# A nanobody against the DUF306 domain-containing protein of Ascidiaceihabitans

The surface covered by the nanobody comprised an exposed loop, neighbouring strands and a small patch of helix, mixing hydrophobic side chains with charged ones. Structures and changes in binding were all computed, not measured.

Target sequence: MKYLAFVLAFYATACTSDDVSQYDSTADTVWTLVTLDGTPFPAKATLTFPTSGQLAGRAPCNAYRAEQTAPYPAFAAGPILSTKAACPNLPLEQRYLKALGEVTHADITKTTLILTSTNGRTLQFKPDD

Starting nanobody: DVQLVESGGGLVNPGGSLRLSCAASGRTSGLYFMGWFRQAPGKEREFVVAISRDGGTYDAVSLEGRFTISRDNAKNTVYLQINSLRPEDTAVYYCASSEKAIVALLARPKYWDYWGQGTLVTVSS

Predicted starting complex, target first:
């Protein structure tokens, strides 16, 4: 009885949109990467949540986007899609986007966004000006 | 009514390269995106790359830039260049097209309006 009710609740939650975008307190916030794994990130990378279930941004060389439908405080980027420009910062871009695909937890306030994984991955953002 | 016909699949060695073609015919003037998906055995259909009417391209980041789409507008044909082939790239590759201009939905198979029958790529282990 409890087991069946729990299974039905899982099926019903597929349409619920309680992801990190609902906690982005200043609409259209552009989050700028400050650190990757505790080290200052030496290139520009941005992250936005343009609508529920979506993330998008600017990596050092390319624009990128993915689905993100995990309920807050969970975080799980779906397949990350990007444009295909080459630039000198492509290795940094690859590090950032790989880390973004690995993080599983979000902590968002008006002034910080911190994404983490269980294996020690950490992305720290601040609002862009 | 758009028809998409893929060609160029086959058996290749690891580290090799392959070029797939997709010829579009019918009412193609309304198409905004053309792209490629793949389906490995026992897996769901996975987005690979897409190209817009305006020539912009979108790649799945997980594929590490090994897949390049290009288009010949005179022939209504898109190509998929696959480099540095790995056994994990073994899959049926599908050409797809869409009249919608919504980049956020490109990774969803349901977004795409027309599909080819697929062409098999096998990378020996």
């Amino acid at each position: 009885m409890k087991y069946l009710a729990f299974v039905l609740a899982f099926y019903a939650t597929a349409c619920t949109s309680d992801d990190v975008s609902q906690y982005d307190s200043t609409a259209d916030t552009v989050w700028t990467l400050v650190t990757l794994d505790g080290t200052p990130f030496p290139a520009k990378a941005t992250l936005t949540f343009p609508t529920s279930g979506q993330l998008a941004g600017r990596a050092p060389c390319n624009a990128y986007r993915a689905e993100q439908t995990a309920p807050y405080p969970a975080f799980a980027a779906g397949p990350i899609l990007s444009t295909k420009a080459a630039c000198p910062n492509l290795p940094l871009e690859q590090r950032y986007l790989k880390a973004l695909g690995e993080v599983t937890h979000a902590d968002i306030t008006k002034t910080t966004l911190i994404l983490t994984s269980t294996n020690g991955r950490t992305l720290q953002f601040k609002p862009d000006d | 009514d758009v028809q998409l016909v893929e060609s160029g699949g086959g058996l290749v060695n690891p580290g090799g390269s392959l070029r797939l073609s997709c010829a579009a015919s019918g009412r193609t003037s309304g198409l905004y995106f053309m792209g490629w998906f793949r389906q490995a055995p026992g897996k769901e259909r996975e987005f690979v790359v897409a190209i817009s009417r305006d020539g912009g391209t979108y790649d799945a980041v997980s594929l590490e830039g090994r897949f390049t789409i290009s288009r010949d507008n005179a022939k209504n044909t898109v190509y998929l260049q696959i480099n540095s082939l790995r056994p994990e790239d073994t899959a049926v590759y599908y050409c797809a097209s869409s009249e919608k201009a919504i980049v956020a939905l490109l990774a969803r198979p349901k977004y795409w309006d027309y599909w080819g029958q697929g062409t098999l790529v096998t990378v020996s282990s």

Numbering ran sequentially along each chain, without an antibody scheme. The nanobody's CDR2 and nearby framework lay along the target loop from Ile80 to Lys84, while CDR3 reached Leu81 and the strand residues Arg65 and Glu67. Each candidate carried swaps in the nanobody and was compared with the incumbent, the best design up to that point.

## Around Leu81 and Glu67

The first candidate changed Asp59 to Glu and Leu106 to Arg. Asp59 had formed a backbone hydrogen bond with the target's Ser82 and a salt bridge with Lys84, while Leu106 rested against Leu81. Predicted affinity was far lower. No reliable binding mode emerged, possibly because a charge suited hydrophobic Leu81 poorly.

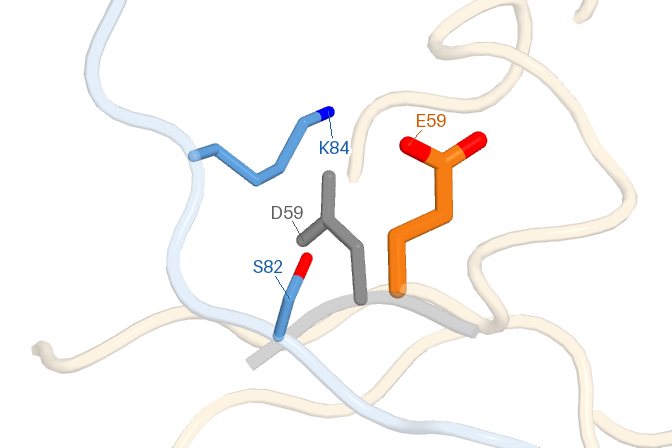
Asp59 to Glu near Ser82 and Lys84, with the old side chain gray, the new one orange and target residues blue. Each close-up shows one of several predicted models, with close polar atoms joined by dashes; some don't hold up in repeat predictions, and the text doesn't count them.

Ala107 to Tyr came with Arg108 to Ala. The alanine had grazed the target's Leu81, and the arginine had formed a salt bridge with Glu67. This pair underperformed badly in silico. Its placement was uncertain, but losing the charge pair and crowding a small site were both plausible causes.

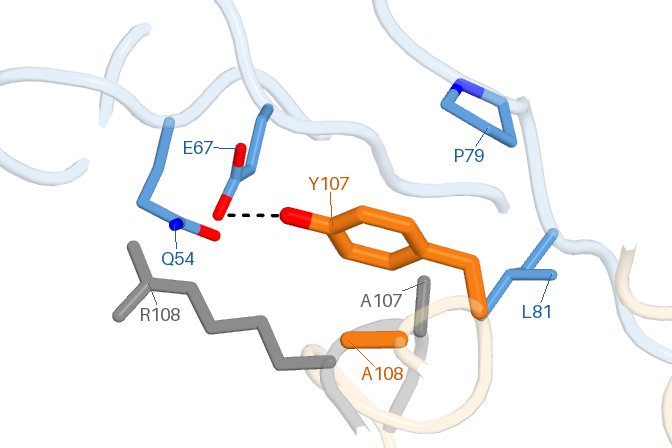
Ala107 to Tyr and Arg108 to Ala near the target's Gln54, Glu67, Pro79 and Leu81.

Thr57 to Tyr replaced a residue that brushed the target from Ser82 to Lys84, and Leu106 to Ile altered the partner of Leu81. The calculation strongly disfavored the result. Without a trustworthy pose, the blame could not be divided, although isoleucine's earlier branching may have fitted Leu81 less well.

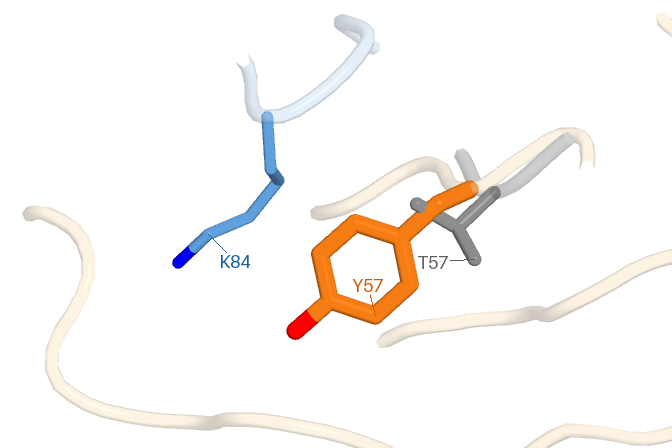
Thr57 to Tyr beside the target's Lys84.

Next, Ala104 to Leu enlarged a residue at the fringe of the target's Gln54 and Arg65, while Arg108 to Tyr replaced the partner of Glu67. Predicted affinity was lower. The complex could not be modelled with confidence, and the missing positive charge was again a suspect.

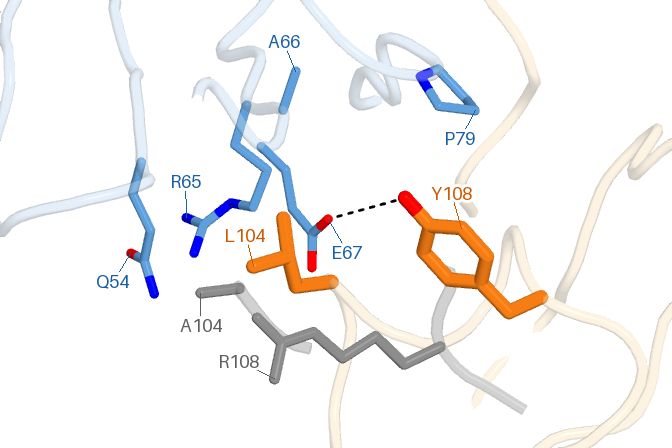
Ala104 to Leu and Arg108 to Tyr near the target's Gln54, Arg65, Glu67 and Pro79.

## Along the loop to Lys84

Ala104 to Leu was also tried with Thr57 to Gly, both at positions that had only skimmed the target. Predicted affinity was essentially unchanged. Leu104 settled against Gln54 and Arg65, Gly57 stayed in marginal contact, and framework Thr68 lost its hydrogen bond to Lys84. Leu104 thus seemed tolerable, pointing to Tyr108 as the previous candidate's problem.

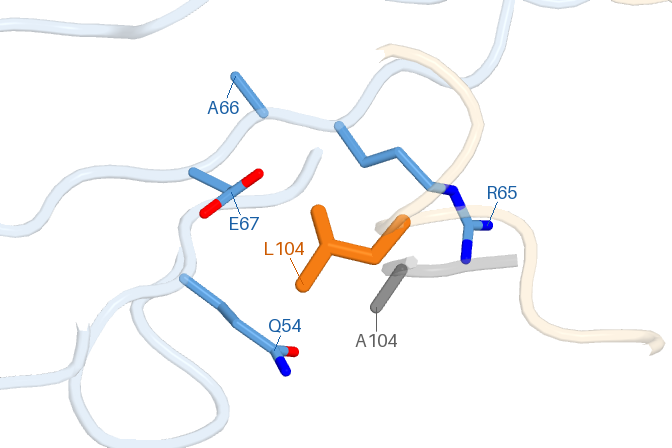
Ala104 to Leu beside the target's Gln54, Arg65, Ala66 and Glu67.

Thr57 to Ile and Asp59 to Glu changed the loosely held threonine and the acid paired with the target's Lys84. This candidate outperformed the starting design in silico and became the incumbent. Ile57 leaned on Lys84, and Glu59 kept the salt bridge and the backbone bond to Ser82, although framework Val61 lost contact with Leu81. Lysine's hydrocarbon stem offers a surface for packing, which may have helped. The result also cast suspicion on Arg106 in the first candidate.

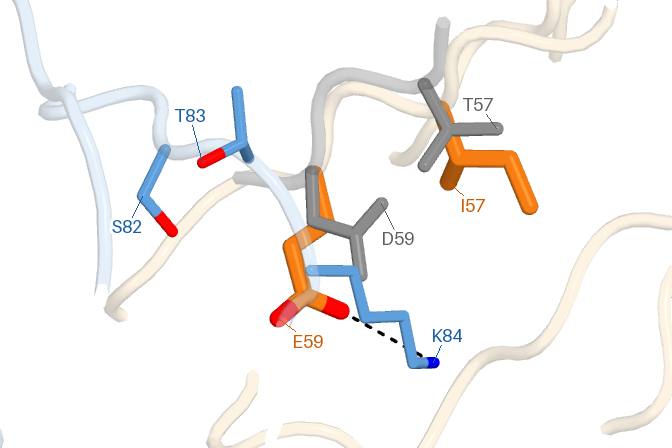
Thr57 to Ile and Asp59 to Glu beside the target's Ser82, Thr83 and Lys84.

Glu59 to Asp and Arg108 to Asn then altered the salt-bridge partners of the target's Lys84 and Glu67. The pair was heavily disfavored by the calculation. Asp59 retained its bridge and added a hydrogen bond to Ser82, but no longer packed against Lys84. Neutral Asn108 scarcely reached Glu67, probably the greater loss given the earlier swaps there.

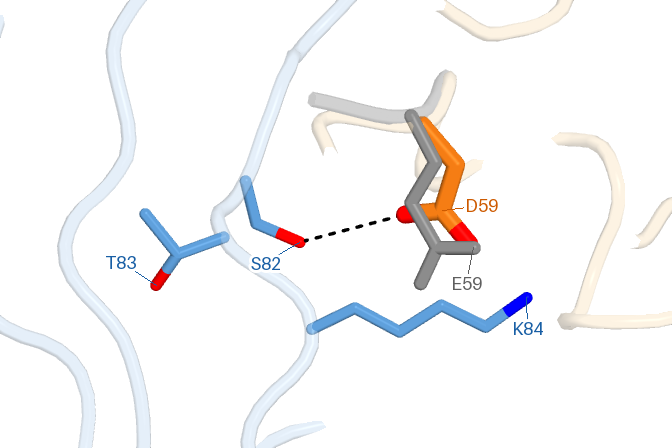
Glu59 to Asp beside the target's Ser82, Thr83 and Lys84.

Ile57 to Glu changed the residue leaning on the target's Lys84, and Leu105 to Phe changed one with no lasting target contact. Predicted affinity was higher, and both swaps entered the incumbent. Glu57 lay against Lys84 without a salt bridge, while Phe105 just brushed Gln54. These contacts did not explain the gain.

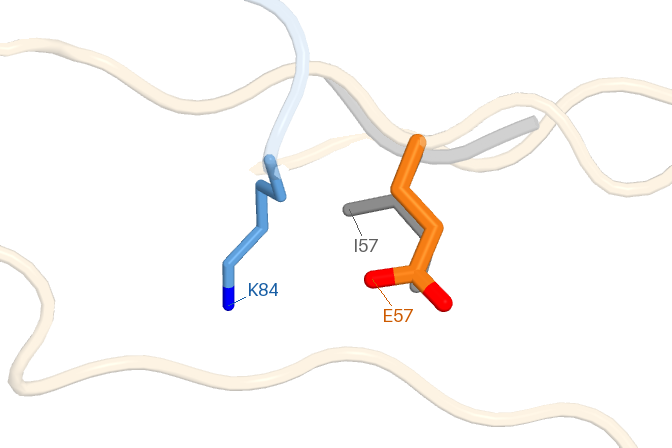
Ile57 to Glu beside the target's Lys84.

## Between Arg65 and the loop

Tyr58 to Ser removed a ring that rested on the target's Thr83, and Ala104 to Ile enlarged a residue lightly touching Gln54, Arg65 and Glu67. The candidate underperformed in silico. Ser58 hydrogen-bonded to Arg65 and Ile104 met Gln54, but these gains may not have repaid the lost packing on the loop.

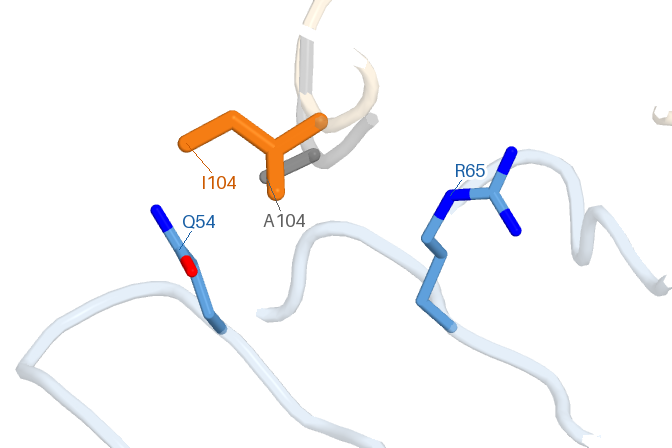
Ala104 to Ile beside the target's Gln54 and Arg65.

Val103 to Lys and Leu106 to Trp replaced the side chains lying against the target's Arg65 and Leu81, respectively. Predicted affinity was much lower. Lys103 made no stable contact, Trp106 only grazed Leu81, and the nanobody's Ala107 lost a contact it had by then made with Pro79. Repulsion from Arg65 and excess bulk beside Leu81 could both have contributed.

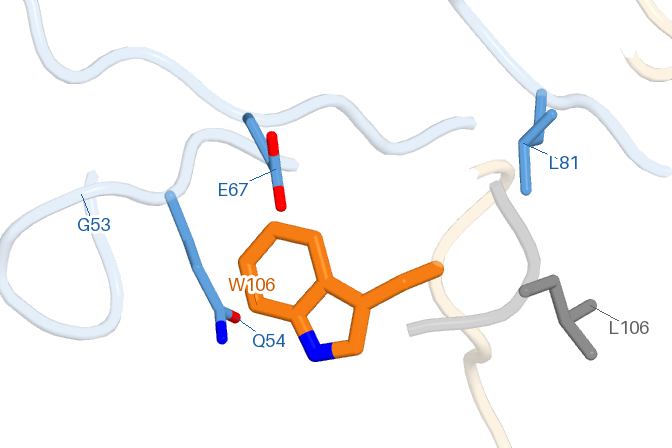
Leu106 to Trp near the target's Gly53, Gln54, Glu67 and Leu81.

Tyr58 to Arg was combined with Glu59 to Asp, changing the residues that met the target's Thr83, Ser82 and Lys84. The calculation disfavored this by a wide margin. No dependable pose was found. An arginine close to the target's Arg65 and Lys84 may have been repelled, though the shorter acid could have shared the blame.

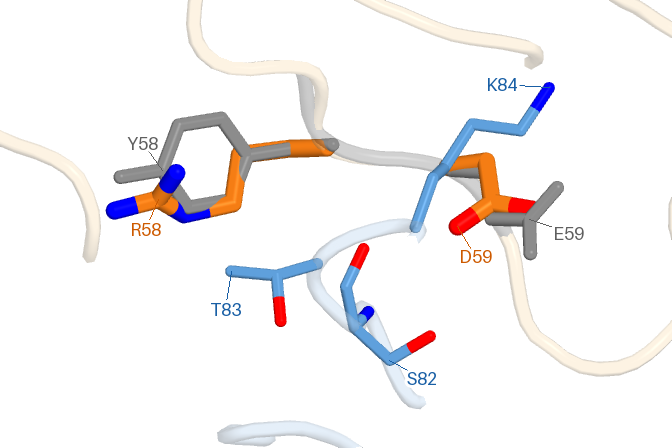
Tyr58 to Arg and Glu59 to Asp, laid onto the incumbent's pose beside the target's Ser82, Thr83 and Lys84.

Glu57 to Ser and Tyr58 to Asn shortened the side chains covering the target's Lys84 and Thr83. In silico, the candidate greatly underperformed the incumbent. Its binding mode was unresolved, perhaps because small polar residues left too little surface against the loop.

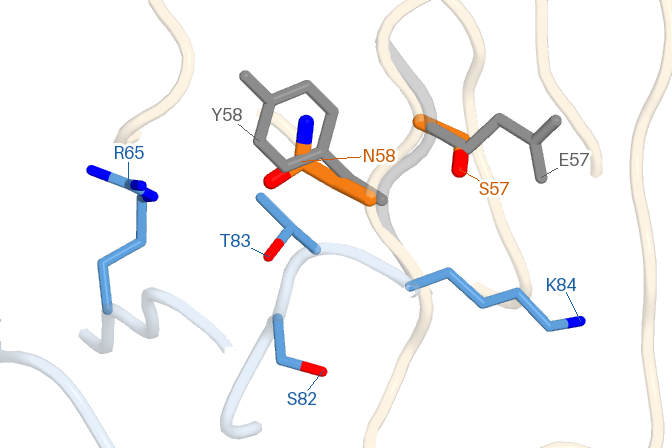
Glu57 to Ser and Tyr58 to Asn near the target's Arg65, Ser82, Thr83 and Lys84.

## From Pro79 to Lys84

Glu57 to Leu changed the neighbour of the target's Lys84, while Ala107 to Pro replaced a residue nestled against Pro79 and Leu81. Predicted affinity was lower. Leu57 kept the packing and added a backbone hydrogen bond to Lys84, but Pro107 lost steady contact with the target. Proline's constrained backbone was the likelier liability.

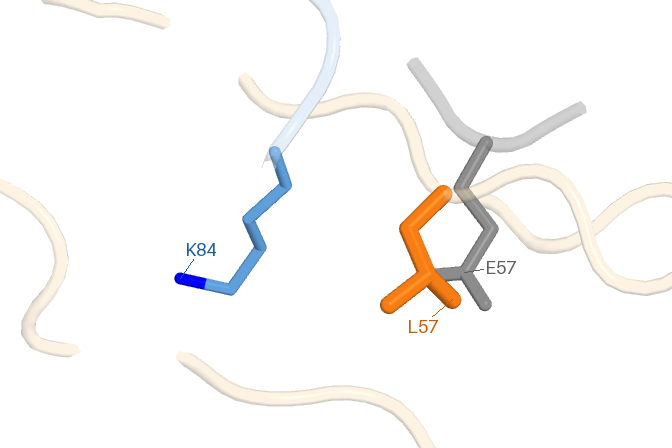
Glu57 to Leu beside the target's Lys84.

Glu57 to Tyr and Tyr58 to Leu revisited the residues over the target's Lys84 and Thr83. The calculation favored this candidate, which became the incumbent. Tyr57 lay along Lys84, and Leu58 contacted Leu81 and Ser82 instead of Thr83. A backbone hydrogen bond to Lys84 passed from framework Phe67 to Gly65. Hydrophobic contact with Leu81 plausibly helped, although neither swap was tested alone. Tyr57's presence here suggested that Ile106 had been the trouble in their earlier pairing.

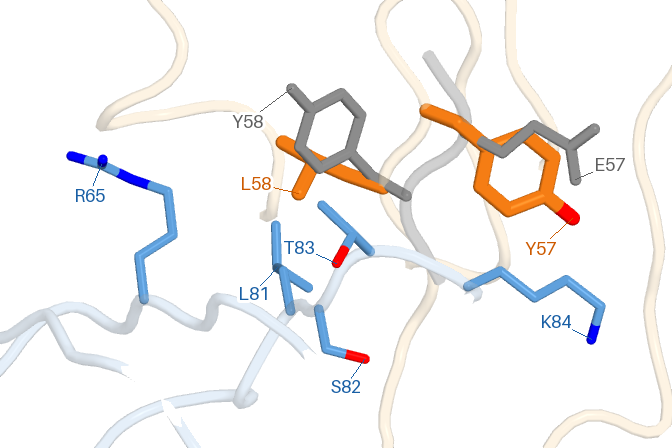
Glu57 to Tyr and Tyr58 to Leu near the target's Arg65, Leu81, Ser82, Thr83 and Lys84.

Glu59 to Leu replaced the acid paired with the target's Lys84, and Val103 to Glu placed an acid where valine had touched Arg65. Predicted affinity was far lower. Glu103 formed a salt bridge with Arg65, whereas Leu59 kept only the backbone bond to Ser82. The new charge pair apparently could not replace the hold on Lys84, though it may have carried a cost of its own.

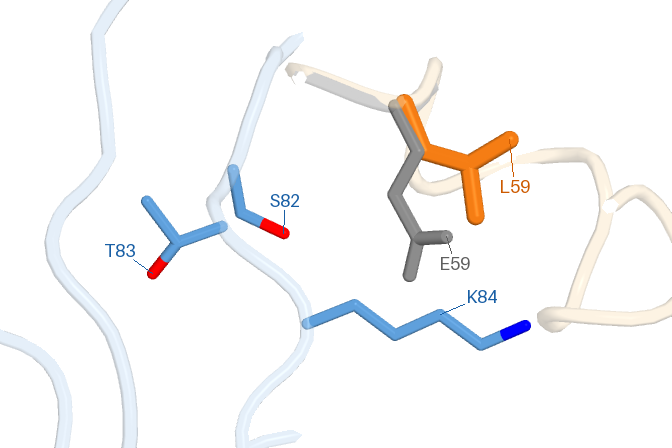
Glu59 to Leu beside the target's Ser82, Thr83 and Lys84.

## The whole interface

The best design differed from the start by Thr57 to Tyr, Tyr58 to Leu, Asp59 to Glu and Leu105 to Phe. Its predicted affinity was far higher, and its interface was modelled with confidence.

Final nanobody: DVQLVESGGGLVNPGGSLRLSCAASGRTSGLYFMGWFRQAPGKEREFVVAISRDGGYLEAVSLEGRFTISRDNAKNTVYLQINSLRPEDTAVYYCASSEKAIVAFLARPKYWDYWGQGTLVTVSS

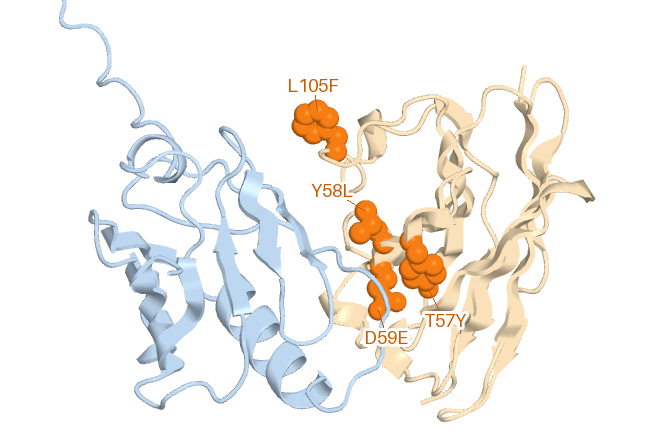
The final complex, with the target pale blue, the nanobody pale orange and the side chains that differ from the start as orange spheres.

The predictions favored a binder that held the target's loop with backbone hydrogen bonds, from Glu59 to Ser82 and from Val61 to Ile80, and that supplied opposite charges for Lys84 and Glu67 through Glu59 and Arg108. They favored hydrophobic cover for Leu81 from Phe47, Leu58 and Leu106, with small Ala107 against Pro79 and Val103 against Arg65. Position 57 accepted varied side chains able to lie along Lys84, while positions 104 and 105 appeared peripheral.

Candidates were disfavored when they removed either of those charges, replaced Leu106 even with its isomer, put Ser, Asn or Arg at 58, charged position 103, or placed Tyr or Pro at 107. Because all swaps came in pairs, these preferences remained inferences, best supported where different substitutions gave similar results, as at Leu106 and Arg108.